FliT is a small helical protein of the bacterial flagellar system, and the target here was the version from Stenotrophomonas. The site was a broad face of its helices, with a largely nonpolar strip that included Val33, Tyr36, Val40, Phe44, Leu60, Met67 and Met70, and polar residues such as His26, Asp37, Arg41 and Arg74 around it.

Target sequence: MDVSASIQALAQSLEGLRTAVHSGSHDEAERLVESYDRDVRGLFAHPISPISIQEITRLLALQHAVMDEMCELRDTAARHLNAGRTSLRAAHAYRKAESLA

The starting design was a 71-residue minibinder with three helices, the second of which lay along the site.

Starting binder sequence: FKERVRRLKERVKEVDREITDPEAKIFFRLITHLYQIWAEVFAEIVAEEGDEEIEEILEELMDELEELLAQ

Structure prediction before any mutation:
Amino acid sequence: MDVSASIQALAQSLEGLRTAVHSGSHDEAERLVESYDRDVRGLFAHPISPISIQEITRLLALQHAVMDEMCELRDTAARHLNAGRTSLRAAHAYRKAESLA
Amino acid sequence: FKERVRRLKERVKEVDREITDPEAKIFFRLITHLYQIWAEVFAEIVAEEGDEEIEEILEELMDELEELLAQ
């Protein structure tokens, strides 16, 4: 399998992770990350990787988007145990004050 | 870089133990695992060959993980 096909497979894994976390399929999400772990490390197992920086950056941008979505899900879950509405208001007010300075 | 990655890995374990909500813990583990994969891979590449572009990406990943852990 060539490098471009491997990158596409990794991107498909990240899209699958996105779907799994939004559908509440947490066991599947865990399995996808473990498979992604093995696939990424396998891709870089050689001393010099043929993967371009542009392909890496594109893949990591997708990963970052999925991680942001998971951060929101984590924060929502944590806030249900505490009154997270007050924390959100405080963060919003801080950002507004910072931009006026 | 390898030592900074190792220290971050230990901090992830410490923060994980403090999370009480099971669902929040699952998402935390997924997020931090994704960061750790690339941080470990890139730290090895930088250590073996040096690469300014990979080094910059590694520093950003570690900075982002540190920000996550400081929450």

All structures and binding effects described here were computed, and none was measured. Each design was made by editing the best design so far and was then compared with it.

## Design 1: Phe27→Thr/Gln36→Glu/Trp38→Gln

The binder's Phe27 lay against the target's Val21, His26, Met70, Leu73 and Arg74, while Gln36 only grazed target Arg41. Binder Trp38 hydrogen-bonded to the target's Tyr36 and Gln63 amid Val40, Phe44, Leu59 and Leu60. The calculation strongly disfavored these edits. Thr27 reached only target Arg74, and Gln38 only Leu60 and Gln63. Removing both large rings probably left too much nonpolar surface uncovered.

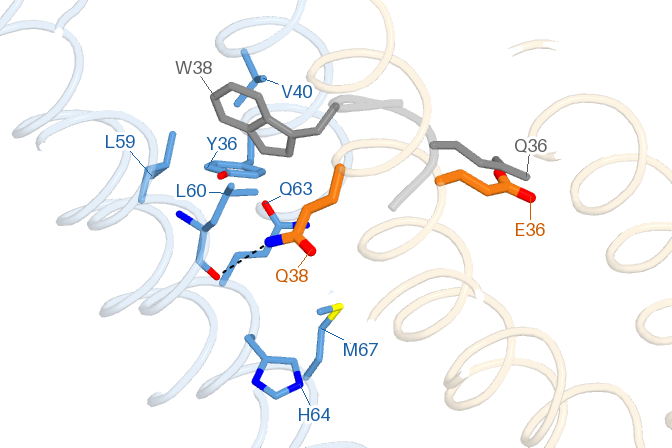
Trp38→Gln and Gln36→Glu near target Tyr36, Leu60 and Gln63, with old side chains gray, new ones orange and target residues blue. Throughout, dashed lines are the polar contacts of just the one model drawn; the text follows the consensus of the predictions, so the two can differ.

## Design 2: Phe28→Leu/Ile45→Thr

On the binder, Phe28 brushed the target's Arg74, and Ile45 rested on target Phe44. This pair was heavily disfavored. Leu28 made no lasting contact, while Thr45 still met the target's Phe44. A polar threonine may suit that ring poorly, but the modest contact changes did not explain so large a drop.

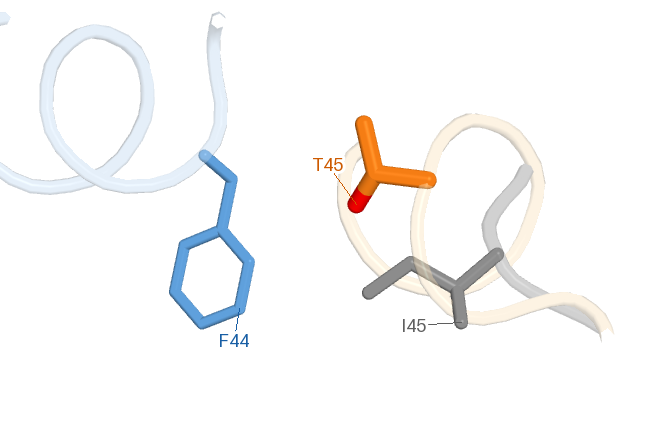
Ile45→Thr beside target Phe44.

## Design 3: Phe27→Pro/Ile37→Phe

These edits replaced the binder's Phe27, between the target's His26 and Arg74, and its Ile37, which sat on target Tyr36, Asp37 and Val40. The result was strongly disfavored, and no reliable bound structure emerged. Proline may have disrupted the helix, and phenylalanine may have fitted poorly in the isoleucine's place.

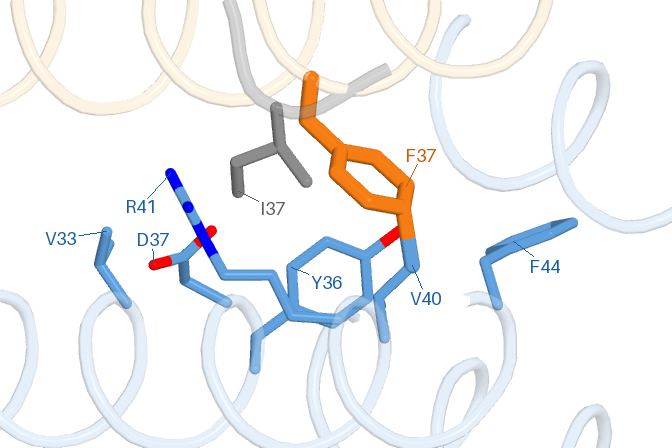
Ile37→Phe near target Tyr36, Asp37 and Val40.

## Design 4: Asp21→Ser/Phe27→Tyr

The binder's Asp21, in a loop, touched target Leu81, and Phe27 covered the patch around the target's His26 and Arg74. The calculation clearly favored this design, making it the best so far. Ser21 kept the loop contact. Tyr27 gave up target Met70 but held the rest of the patch and hydrogen-bonded to His26. Retaining a ring probably preserved the fit, though the gain could not be assigned to either edit.

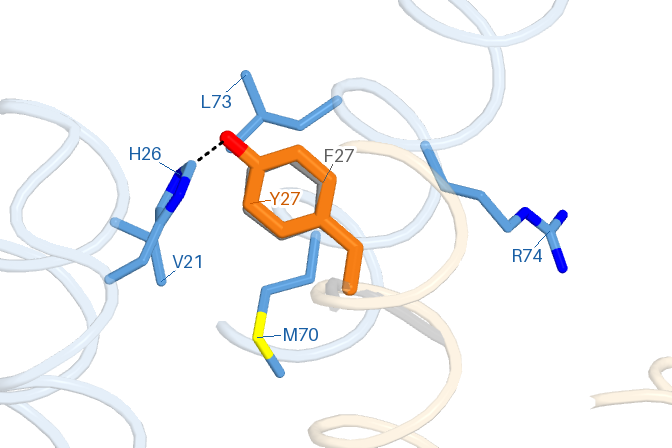
Phe27→Tyr among target Val21, His26, Met70, Leu73 and Arg74.

## Design 5: Ser21→Ala/Ile37→Lys/Glu40→Asp

Binder Ser21 touched the target's Leu81, Ile37 lay on target Tyr36, Asp37 and Val40, and Glu40 formed a salt bridge with target Arg41. The combination was disfavored by a wide margin. Ala21 shifted to target Ala78, Lys37 left target Tyr36 and brought its positive charge near Arg41, and the shorter Asp40 lost the salt bridge. Trading attraction for repulsion was a likely cause.

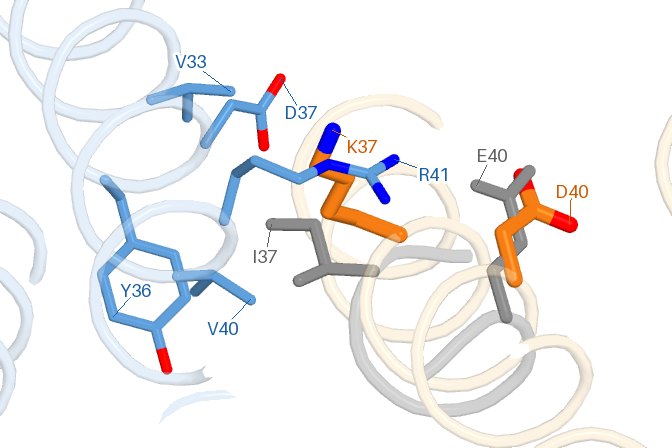
Ile37→Lys and Glu40→Asp near target Asp37, Val40 and Arg41.

## Design 6: Tyr27→Phe/Glu60→Gln

The binder's Tyr27 hydrogen-bonded to target His26, whereas its Glu60 had no regular partner on the target. The calculation was essentially indifferent, so Design 4 stayed in place. Phe27 lost target His26 but kept Val21, Leu73 and Arg74, and Gln60 remained uninvolved. This suggested that the ring mattered more than its hydroxyl.

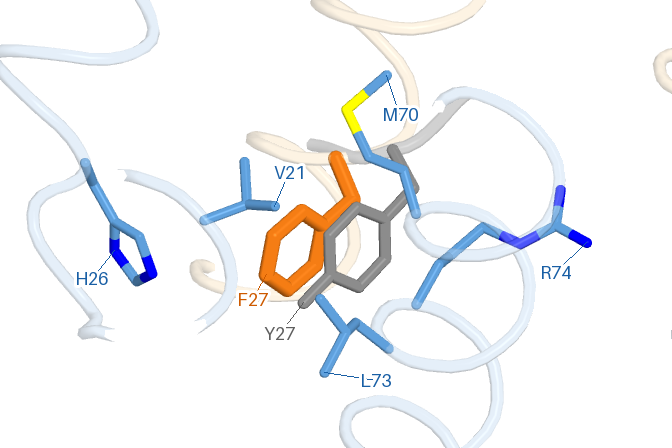
Tyr27→Phe near target Val21, His26, Leu73 and Arg74.

## Design 7: Ala24→Arg/Leu30→Val/Ile37→Trp

Binder Ala24 just reached the target's Arg74, Ala77 and Ala78. Leu30 nestled against target Ala29, Glu30, Val33 and Met70, and Ile37 against target Tyr36, Asp37 and Val40. The calculation sharply disfavored the trio and could not place the binder with confidence. Charge repulsion from Arg24, a gap left by Val30 and crowding by Trp37 were all plausible contributors.

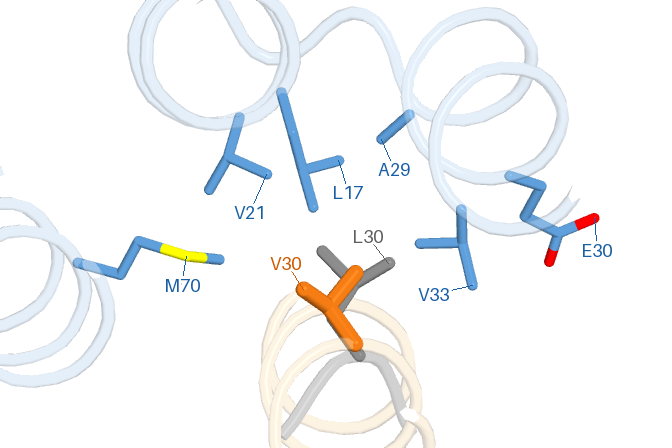
Leu30→Val near target Ala29, Glu30, Val33 and Met70.

## Design 8: Tyr27→Arg/Ile37→Val

The binder's Tyr27 spanned the target's Val21, His26, Leu73 and Arg74, while Ile37 leaned on target Tyr36, Asp37 and Val40. Together the edits were strongly disfavored. Arg27 retained only target Leu73 and Arg74, and Val37 exchanged target Tyr36 for Arg41. The arginine probably made a poor substitute for a ring beside another positive charge, and valine may have been too short.

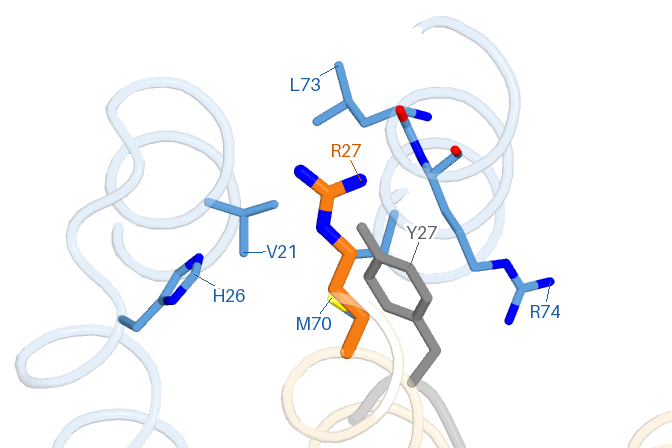
Tyr27→Arg near target His26, Leu73 and Arg74.

## Design 9: Glu23→Asp/Glu64→Lys

Binder Glu23 touched the target's His26 and Ala77, and Glu64, on the third helix, skimmed target His64. The design was neither favored nor disfavored, and its edits were dropped. Asp23 kept only target His26, while Lys64 settled against target His64. These edge positions seemed tolerant, although opposing effects could have canceled.

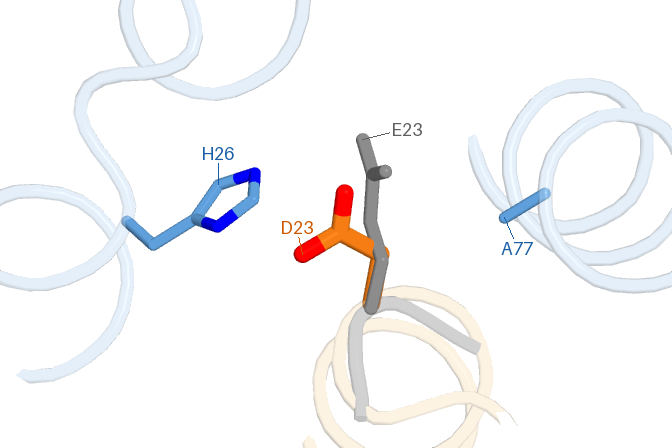
Glu23→Asp near target His26 and Ala77.

## Design 10: Tyr27→Ile/Leu68→Tyr

The binder's Tyr27 stretched from target Val21 and His26 to Leu73 and Arg74, and Leu68 lightly touched target Cys71 and Arg74. The calculation plainly disfavored this pair. Ile27 met only the target's Met70, while Tyr68 gained a hydrogen bond to target Arg74. Being nonpolar was apparently not enough at position 27, where isoleucine lacked a ring's reach.

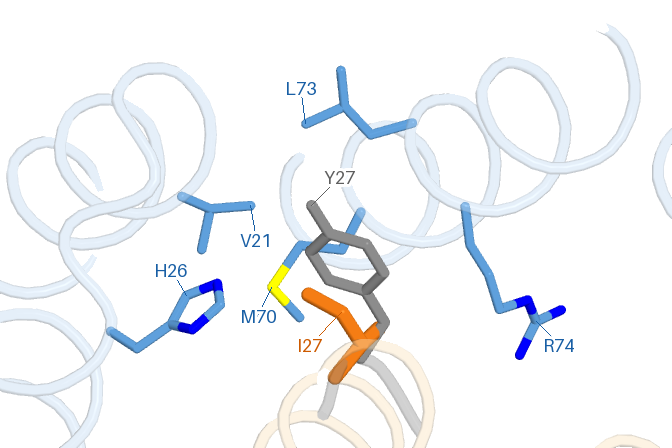
Tyr27→Ile among target Val21, His26, Met70, Leu73 and Arg74.

## Design 11: Leu34→Asn/Trp38→Thr

Binder Leu34 sat among the target's Val33, Tyr36, Gln63 and Met67, one helical turn from Trp38 in its pocket between target Tyr36 and Leu60. This design was heavily disfavored. Asn34 lost target Val33, and Thr38 kept just a hydrogen bond to target Gln63. Small polar side chains probably could not fill the middle of the nonpolar strip.

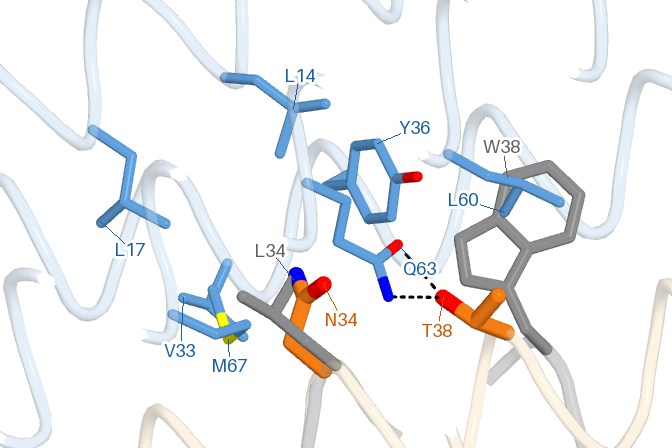
Leu34→Asn and Trp38→Thr near target Val33, Tyr36, Leu60, Gln63 and Met67.

## Design 12: Glu18→Arg/Ala24→Ile

Glu18, on the binder's first helix, made no sustained target contact, and Ala24 only skirted the target's Arg74, Ala77 and Ala78. These edits were clearly favored and were carried forward. Arg18 stayed out of the interface, while Ile24 pressed against those same target residues, although nearby binder Glu23 and Tyr27 lost some packing. Filling spare room with a larger nonpolar side chain was a likely benefit, but Arg18 may also have contributed.

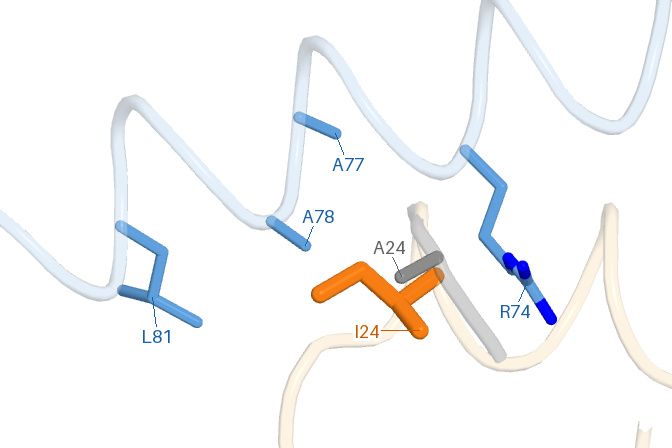
Ala24→Ile near target Arg74, Ala77, Ala78 and Leu81.

## Design 13: Ile31→Lys/Tyr35→Leu

The binder's Ile31 rested on target Met70 and Cys71, and Tyr35 on target Met67. The calculation strongly disfavored the change. Both positions kept their partners, and Lys31 also reached target Met67, so the contacts alone did not explain the loss. Placing a charge among nonpolar, sulfur-containing side chains may have been costly.

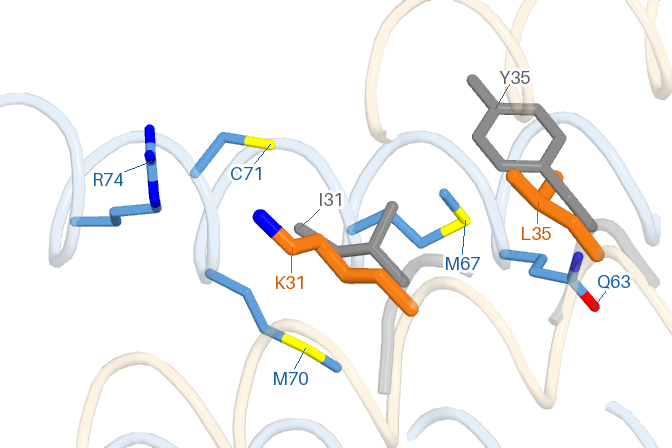
Ile31→Lys and Tyr35→Leu near target Met67, Met70 and Cys71.

## Design 14: Glu23→Met/Leu30→Trp

Binder Glu23 now touched only target Ala77, while Leu30 filled the space by the target's Ala29, Glu30, Val33 and Met70. The result was clearly disfavored. Met23 moved to target His26, and Trp30 added target Val21, His26 and a hydrogen bond to Glu30. However, binder Leu34 lost target Val33, hinting that the bulky ring disturbed neighboring packing.

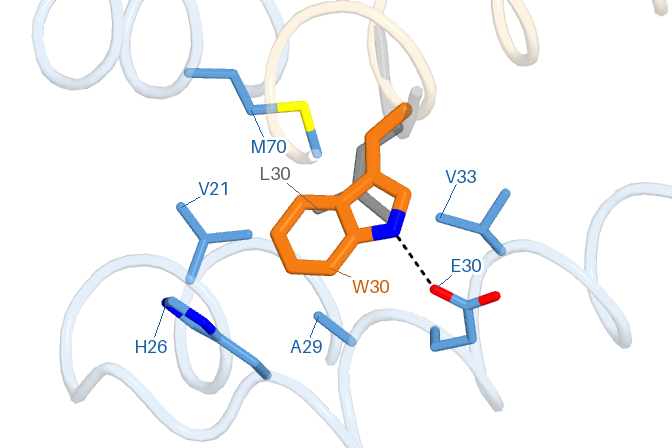
Leu30→Trp among target Val21, His26, Glu30, Val33 and Met70.

## Design 15: Phe1→His/Glu53→Asp/Ala70→Asn

The binder's Phe1 and Ala70, near its two ends, had no persistent target contacts, and Glu53 touched target Ile53. The calculation plainly favored this set, and it became the best design so far. Asp53 still met target Ile53, while His1 and Asn70 stayed clear of the target. The contacts offered no explanation for the gain.

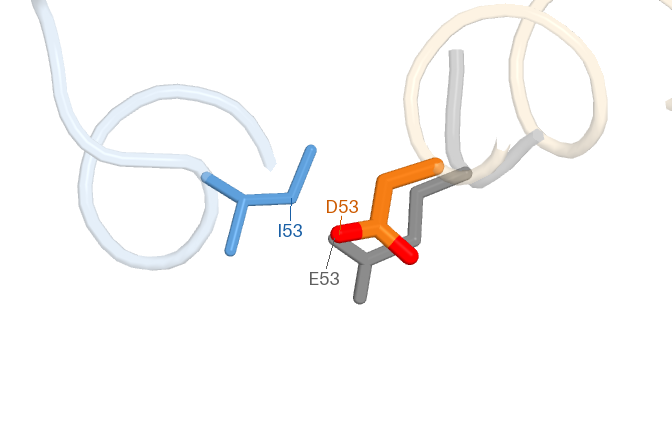
Glu53→Asp beside target Ile53.

## Design 16: Ile31→Leu/Ile37→Tyr/Gln71→Leu

Binder Ile31 contacted the target's Met70 and Cys71, Ile37 covered target Tyr36, Asp37 and Val40, and Gln71 hydrogen-bonded to target Arg74. The design was disfavored by a large margin. Leu31 added target Met67, but Tyr37 touched only target Asp37 and Arg41, and Leu71 lost the hydrogen bond. That loss and the tyrosine's departure from the nonpolar surface may both have hurt.

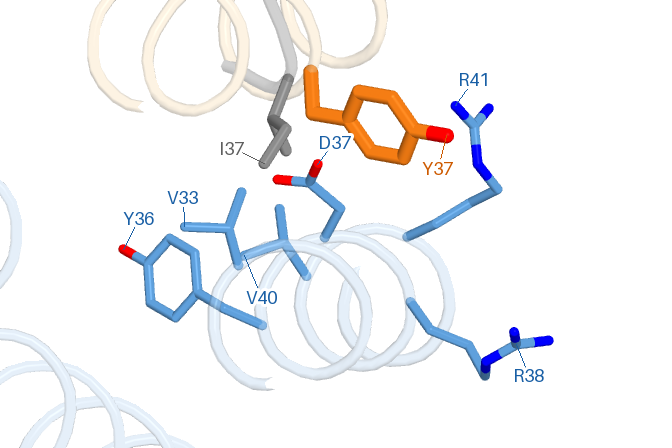
Ile37→Tyr near target Tyr36, Asp37, Val40 and Arg41.

## Design 17: Leu34→Tyr/Ile37→Asn

The binder's Leu34 and Ile37 both bordered target Tyr36, the former also touching Val33, Gln63 and Met67, and the latter Asp37 and Val40. The calculation sharply disfavored their replacement and gave no dependable binding geometry. Tyrosine may have been too large for its space, and asparagine too polar.

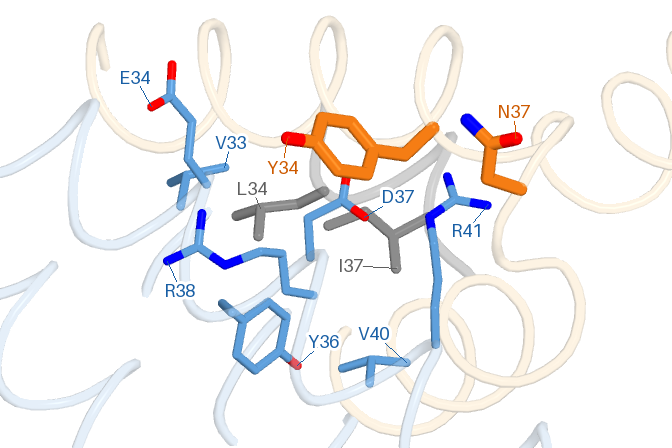
Leu34→Tyr and Ile37→Asn, overlaid on the earlier design's pose, near target Val33, Tyr36, Asp37 and Val40.

## Design 18: His33→Phe/Trp38→Lys

Binder His33 lay on target Val33 and hydrogen-bonded to Asp37, while Trp38 filled the pocket lined by the target's Tyr36, Val40, Phe44, Leu59 and Leu60. This pair was strongly disfavored. Phe33 kept its neighbors but lost the hydrogen bond. Lys38 touched only target Leu60 and His64, hydrogen-bonding to the latter. That new bond probably could not make up for a largely emptied pocket.

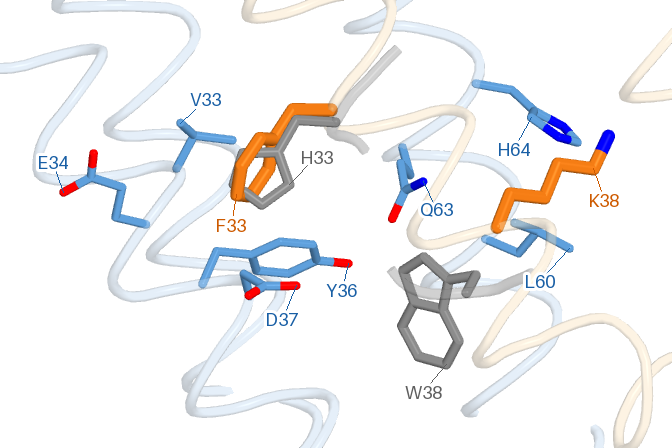
Trp38→Lys and His33→Phe near target Val33, Asp37, Leu60 and His64.

## What this target wants

The best design overall was Design 15, which the calculation favored greatly over the start, with a confidently predicted interface. It carried Phe1→His/Glu18→Arg/Asp21→Ser/Ala24→Ile/Phe27→Tyr/Glu53→Asp/Ala70→Asn.

Final binder sequence: HKERVRRLKERVKEVDRRITSPEIKIYFRLITHLYQIWAEVFAEIVAEEGDEDIEEILEELMDELEELLNQ

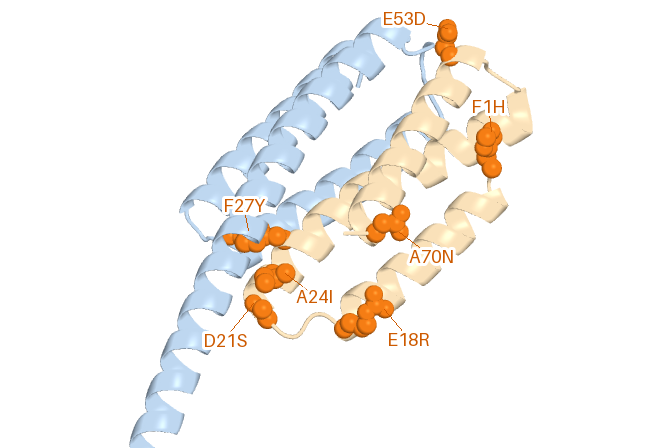
The final complex, with the target pale blue, the binder pale orange and side chains that differ from the start shown as orange spheres.

Because edits always came in groups, lessons about single positions are inferences. The predictions favor a binder whose second helix covers the target's nonpolar strip with closely fitted side chains. That means an aromatic ring at binder position 27, tyrosine or phenylalanine, by target Leu73 and Arg74, and tryptophan at 38, which both fills a pocket and hydrogen-bonds to target Tyr36 and Gln63. Between them, the predictions favor the medium-sized nonpolar Leu30, Ile31, Leu34 and Ile37. Every design that replaced Ile37 was strongly disfavored, whether the substitute was larger, smaller, polar or charged.

Toward the edges, the favored binder has Ile24 against target Ala77 and Ala78, and Ile45 against target Phe44. It also keeps the polar pairings of binder His33 with target Asp37, Glu40 with target Arg41, and Gln71 with target Arg74. The predictions argue against proline in the binding helix, positive charges facing the target's arginines, polar or charged groups in the nonpolar strip, and extra bulk where a side chain already fits.